Student: The target is a stress responsive protein from Bacteroidota: MIKHIVMMRLVELDIREKESQRRLIKEKLEALQGVVPSLISMEVGLNTSDRDVAFDLVLVSTFKDEAGLEAYRLHPEHVLVLNFLRSLVKETAVTDYYLD

The starting nanobody, numbered sequentially along its chain, is: QVQLVESGGGSVQPGGSLRLSCVVSGYISSNATMGWFRQVPGKGLEWVSGIRLRTGTTYYADSVKGRFTISQDNAKNTVYLQMNSLKPEDTAMYYCAALEESPYTAFGQVYWGKGTQVTVSS

Tutor: All structures and binding changes here come from computational prediction, not from lab measurement.

Student: What does F107M do in the binder's CDR3?

Tutor: F107 rests against the target's M8, L82, L85, V89 and T92. The predicted effect is positive, so M107 enters the baseline. Methionine keeps L82, L85 and V89, gives up M8 and T92, and adds R86. Elsewhere, binder T33 gains a hydrogen bond to target R73, and binder T105 meets target E91. A flexible chain may fit this largely hydrophobic patch better than a rigid ring.

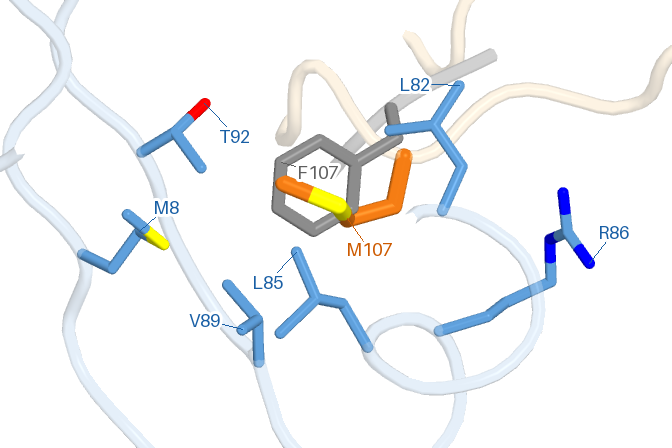
F107M near target M8, L82, L85 and V89, with the old side chain gray, the new one orange and target residues blue. Dashes in these pictures mark polar contacts in a single prediction; the text counts only contacts that most of the models share.

Student: What about M34V, in CDR1?

Tutor: M34 only grazes the target's L74. The predicted effect is neutral, and the baseline stands. Valine makes no consistent contact, so this side chain probably contributes little to the interface.

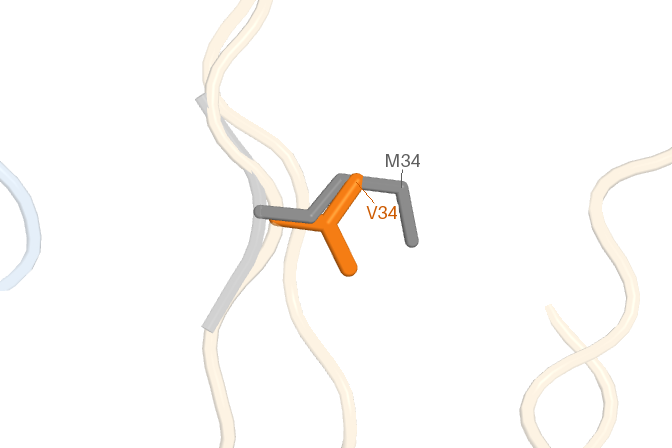
M34V, with no target residue close enough to show.

Student: And Y104T, in CDR3?

Tutor: Y104 shares a backbone-to-backbone hydrogen bond with T92, on a target strand. The swap is neutral in the predictions and is not kept. Threonine merely brushes target E91 and T92, suggesting that neither the ring nor that bond is essential.

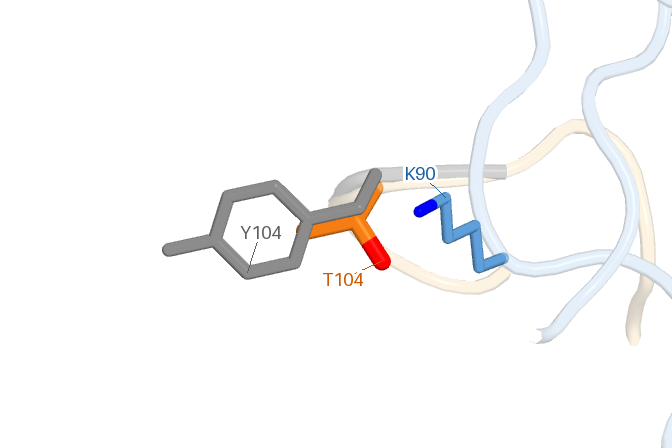
Y104T beside target K90.

Student: How does G108K fare, also in CDR3?

Tutor: G108 hydrogen-bonds through its backbone to the target's R86. The predicted effect is strongly negative. No reliable bound arrangement emerges, so there are no new contacts to read. A long, positive side chain might be unwelcome near the target's R73 and R86.

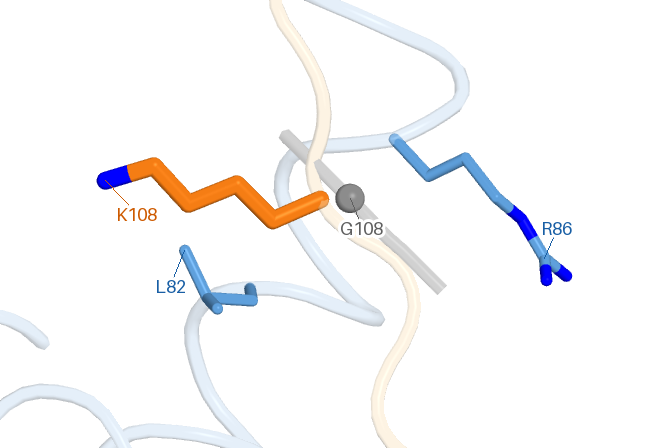
G108K with target L82 and R86.

Student: What if the swap is G108E?

Tutor: The same glycine is replaced, with its backbone bond to R86. The predicted effect is negative. Glutamate forms a salt bridge with target R73, and binder Q109 bonds to R86 in its place. However, the binder loses T33's bond to R73, D62's salt bridge to target K64 and T105's contact with E91. The new charge pair apparently fails to repay that rearrangement.

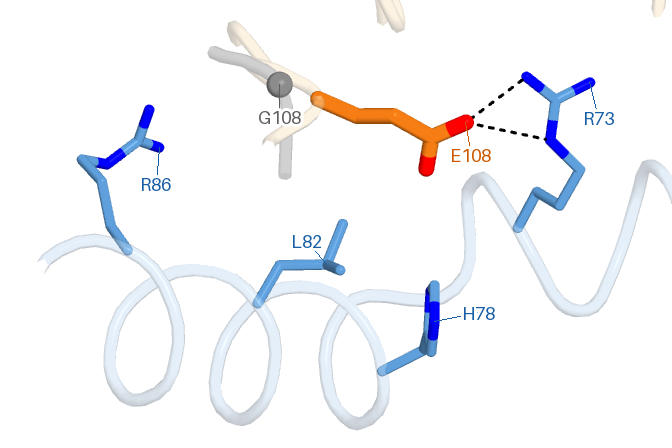
G108E among target R73, H78, L82 and R86.

Student: What happens with T105N/A106D in CDR3?

Tutor: T105 lies against target K90 and E91, while A106 has a backbone hydrogen bond to target T92. Together the swaps are predicted to be neutral, and neither is retained. N105 shifts to T92, and D106 keeps the backbone bond while touching T92 and V94. Binder T33 loses its bond to R73. Gains and losses may roughly cancel.

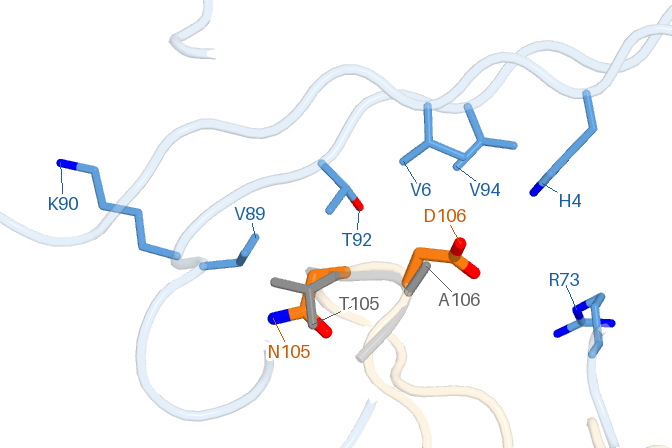
T105N/A106D near target V89, K90, T92 and V94.

Student: How about M107I/V110G, both in CDR3?

Tutor: M107 sits against target L82, L85, R86 and V89, and V110 against target V79. The predicted effect is strongly positive, and both swaps join the baseline. Isoleucine keeps the same partners, while glycine only skims V79 and R86. Binder T33 gains target L74, binder L99 loses it, and the D62 bridge to K64 disappears. A branched side chain may fit more snugly, and glycine may let the loop settle, but this round cannot divide the credit.

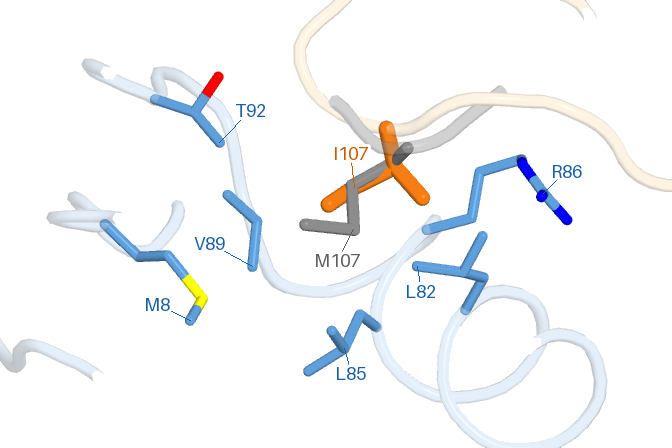
M107I against target L82, L85, R86 and V89.

Student: What comes of S29T/A106P?

Tutor: S29, in CDR1, has no lasting target contact. A106 now touches target V89, K90 and E91, besides its backbone bond to T92. The predicted effect is neutral, leaving the baseline as it is. T29 also stays clear of the target. Proline, which has no backbone NH to donate, loses the bond but lies against V89 through T92, perhaps compensating.

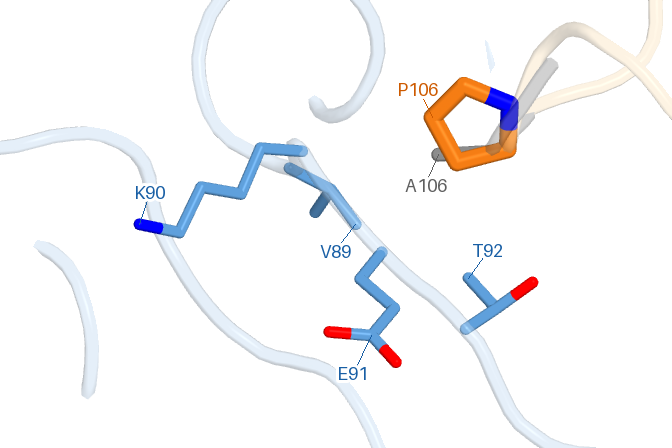
A106P along target V89, K90, E91 and T92.

Student: And I107K?

Tutor: I107 nestles among the target's L82, L85, R86 and V89. Here the predicted effect is negative. Lysine hydrogen-bonds to the backbone of R86 and V89, but the packing goes, as do the backbone bonds from binder A106 to T92 and G108 to R86. A hydrophobic side chain here probably anchors the neighboring loop too.

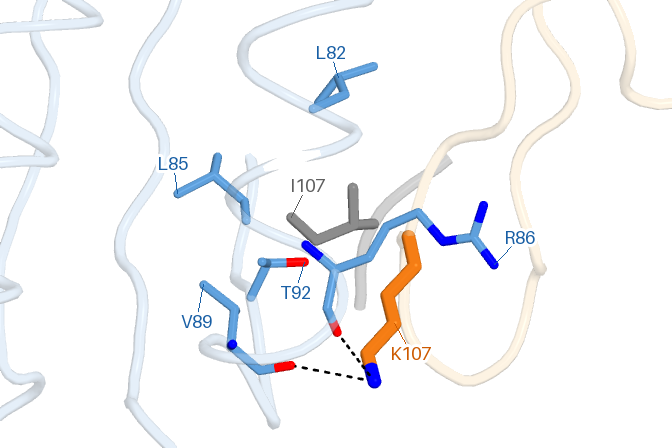
I107K near target L82, L85, R86 and V89.

Student: What does E101Y/G108P do in CDR3?

Tutor: E101 forms a salt bridge with target R73, and G108 has its backbone bond to R86. The pair comes out neutral in the predictions and is not adopted. Tyrosine hydrogen-bonds to R73, and proline preserves the bond to R86. Both partners stay engaged, which may explain the tolerance.

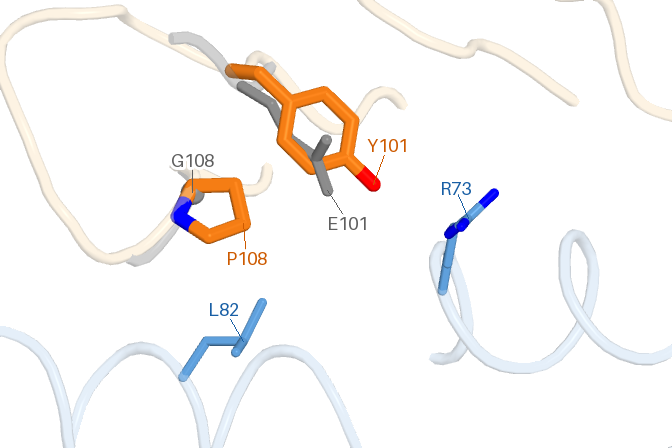
E101Y/G108P with target R73 and L82.

Student: How does Y59M/G108W turn out?

Tutor: Y59, in CDR2, covers E66, A67 and E70 on a target helix, and G108 bonds to R86. For this pair the predicted effect is strongly negative. Methionine loses A67. Tryptophan keeps the R86 bond and reaches target L82, which binder I107 no longer touches. Binder T33 loses its hydrogen bond to E70 and its contact with L74. The bulky ring may displace I107, though removing the tyrosine could also be responsible.

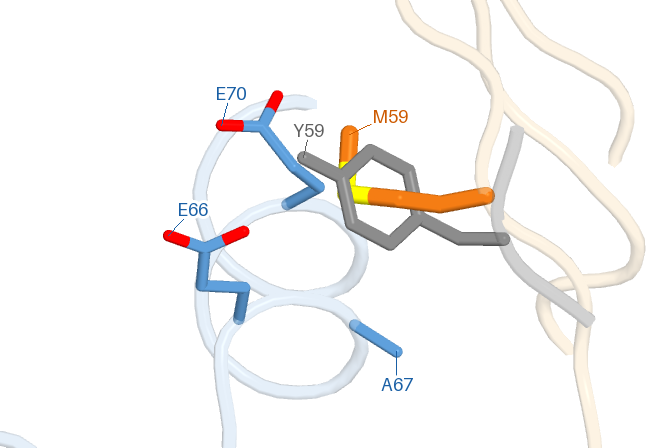
Y59M over target E66, A67 and E70.

Student: What about A106P alone?

Tutor: Alanine again starts against target V89, K90 and E91, with a backbone bond to T92. The predicted effect is neutral, so A106 stays. Proline touches V89 through T92 without that bond, just as it does alongside S29T. The bond seems replaceable by close packing.

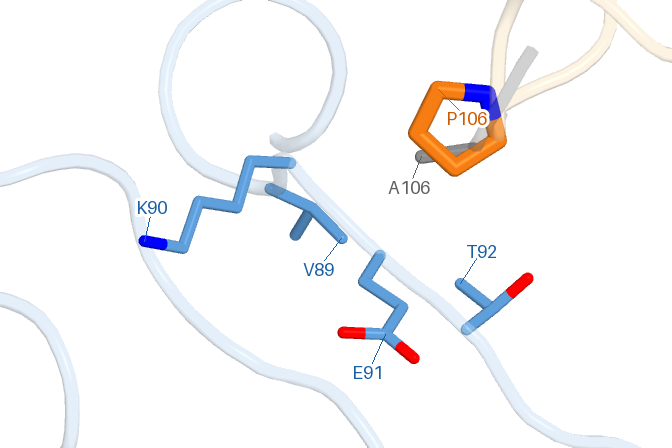
A106P beside target V89, K90, E91 and T92.

Student: What happens with R52E/E101P?

Tutor: R52, in CDR2, forms a salt bridge with target E70, though it also sits near the like-charged R73. E101 pairs with R73. The predicted effect is negative. E52 now faces the like charge of E70, and P101 has no stable contact. Losing both salt bridges is a plausible cause, but neither swap is isolated.

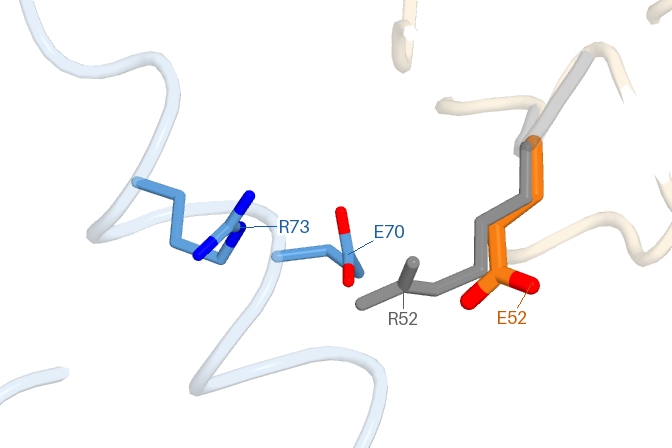
R52E near target E70 and R73.

Student: And G110S?

Tutor: G110 makes only glancing contact with target V79 and R86. The swap has a negative predicted effect. Serine leans on V79, as valine does in the starting design. Extra contact is evidently no advantage here, and the loop may need glycine's small size or backbone freedom.

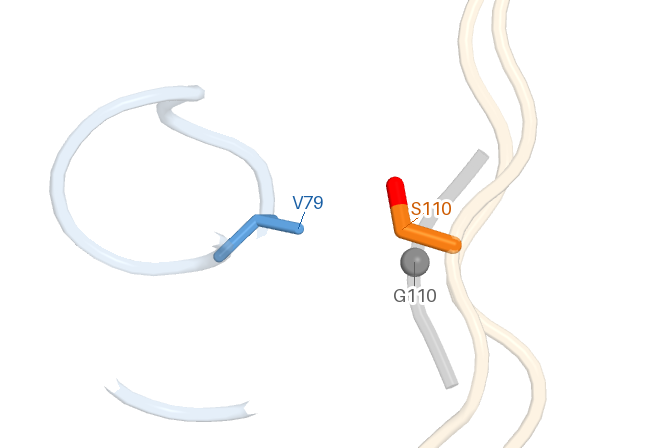
G110S beside target V79.

Student: How does G108D fare?

Tutor: The glycine's contact is still its backbone bond to target R86. The predicted effect is neutral, and the baseline keeps glycine. Aspartate adds a salt bridge to target R73 while preserving that bond. Its shorter chain may disturb the loop less than glutamate's, although those rounds use different baselines. Even so, the bridge brings no clear gain.

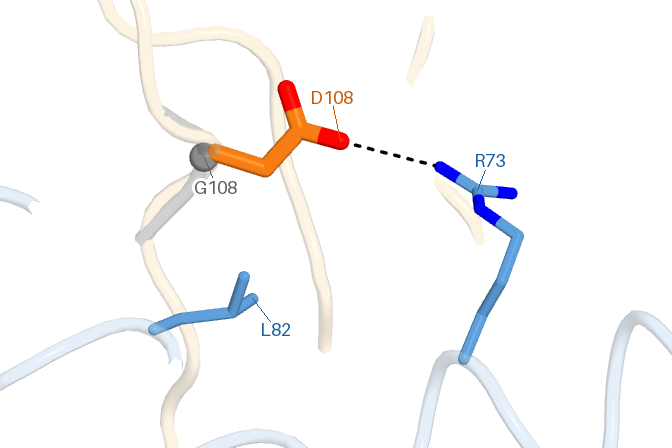
G108D with target R73 and L82.

Student: What does L99G do, in CDR3?

Tutor: L99 presses against the target's R73. The predicted effect is strongly negative. Glycine loses that contact and has only a faint one with target L74. Removing leucine probably leaves a gap against the helix and may loosen CDR3.

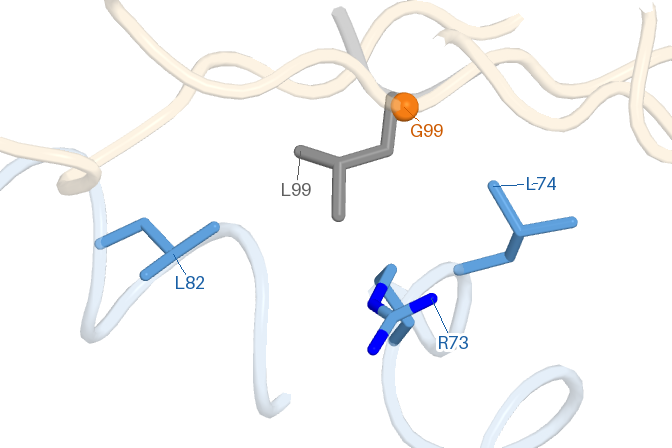
L99G near target R73, L74 and L82.

Student: And G35T, in CDR1?

Tutor: G35 lies just within reach of target L74. This swap's predicted effect is strongly negative. Threonine meets L74 more fully, as does binder L99, but binder T33 loses its hydrogen bond to target E70. The added bulk may push the helix out of its preferred position.

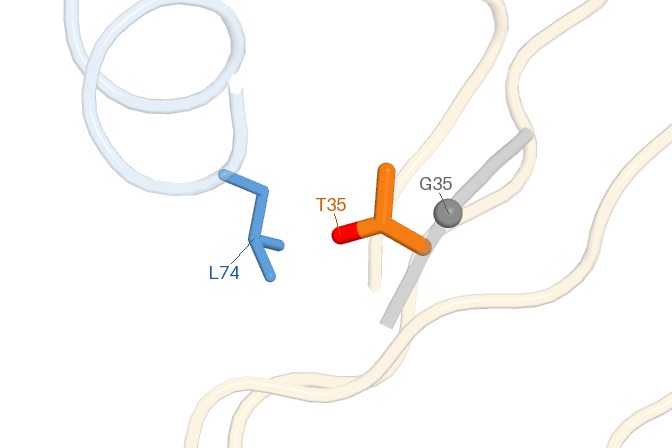
G35T against target L74.

Student: Which design is best overall?

Tutor: The baseline made by M107I/V110G, which differs from the start by F107I/V110G. Its predicted interface is confident and ranks far above the starting one: QVQLVESGGGSVQPGGSLRLSCVVSGYISSNATMGWFRQVPGKGLEWVSGIRLRTGTTYYADSVKGRFTISQDNAKNTVYLQMNSLKPEDTAMYYCAALEESPYTAIGQGYWGKGTQVTVSS

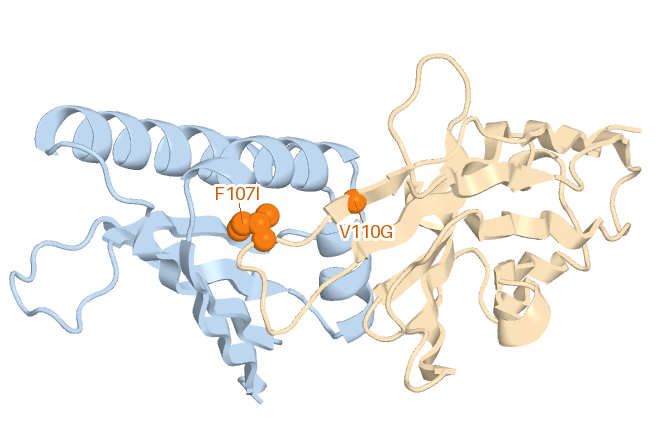
The final complex, with the target pale blue, the binder pale orange and the changed side chains as orange spheres.

Student: So what does this target want from a binder?

Tutor: The predictions favor a nonpolar, aliphatic side chain at binder position 107, against target L82, L85, R86 and V89. Isoleucine serves in the best design, and methionine beats phenylalanine. They also favor leucine at 99 against target R73, and glycine at 35 and 110, where added contact does not help.

Around target E70 and R73, the favored design places polar partners: binder T33 bonds to both, R52 pairs with E70, and E101 with R73. Binder Y59 covers target E66, A67 and E70. The framework's F37, L45, W47 and W112 supply hydrophobic contacts from target A67 to P76, though no round tests them.

At binder 108, the tolerated residues are compact and keep the backbone bond to R86: glycine, aspartate and, in a paired swap, proline. Positions 29, 34 and 104 to 106 accept the swaps tried without gaining from them.

The predictions argue against lysine at 107, lysine or glutamate at 108, removing the side chain at 99, and adding one at 35 or 110. They also disfavor Y59M/G108W and R52E/E101P as pairs. A new contact is worth little if it disturbs the packing and hydrogen bonds around it.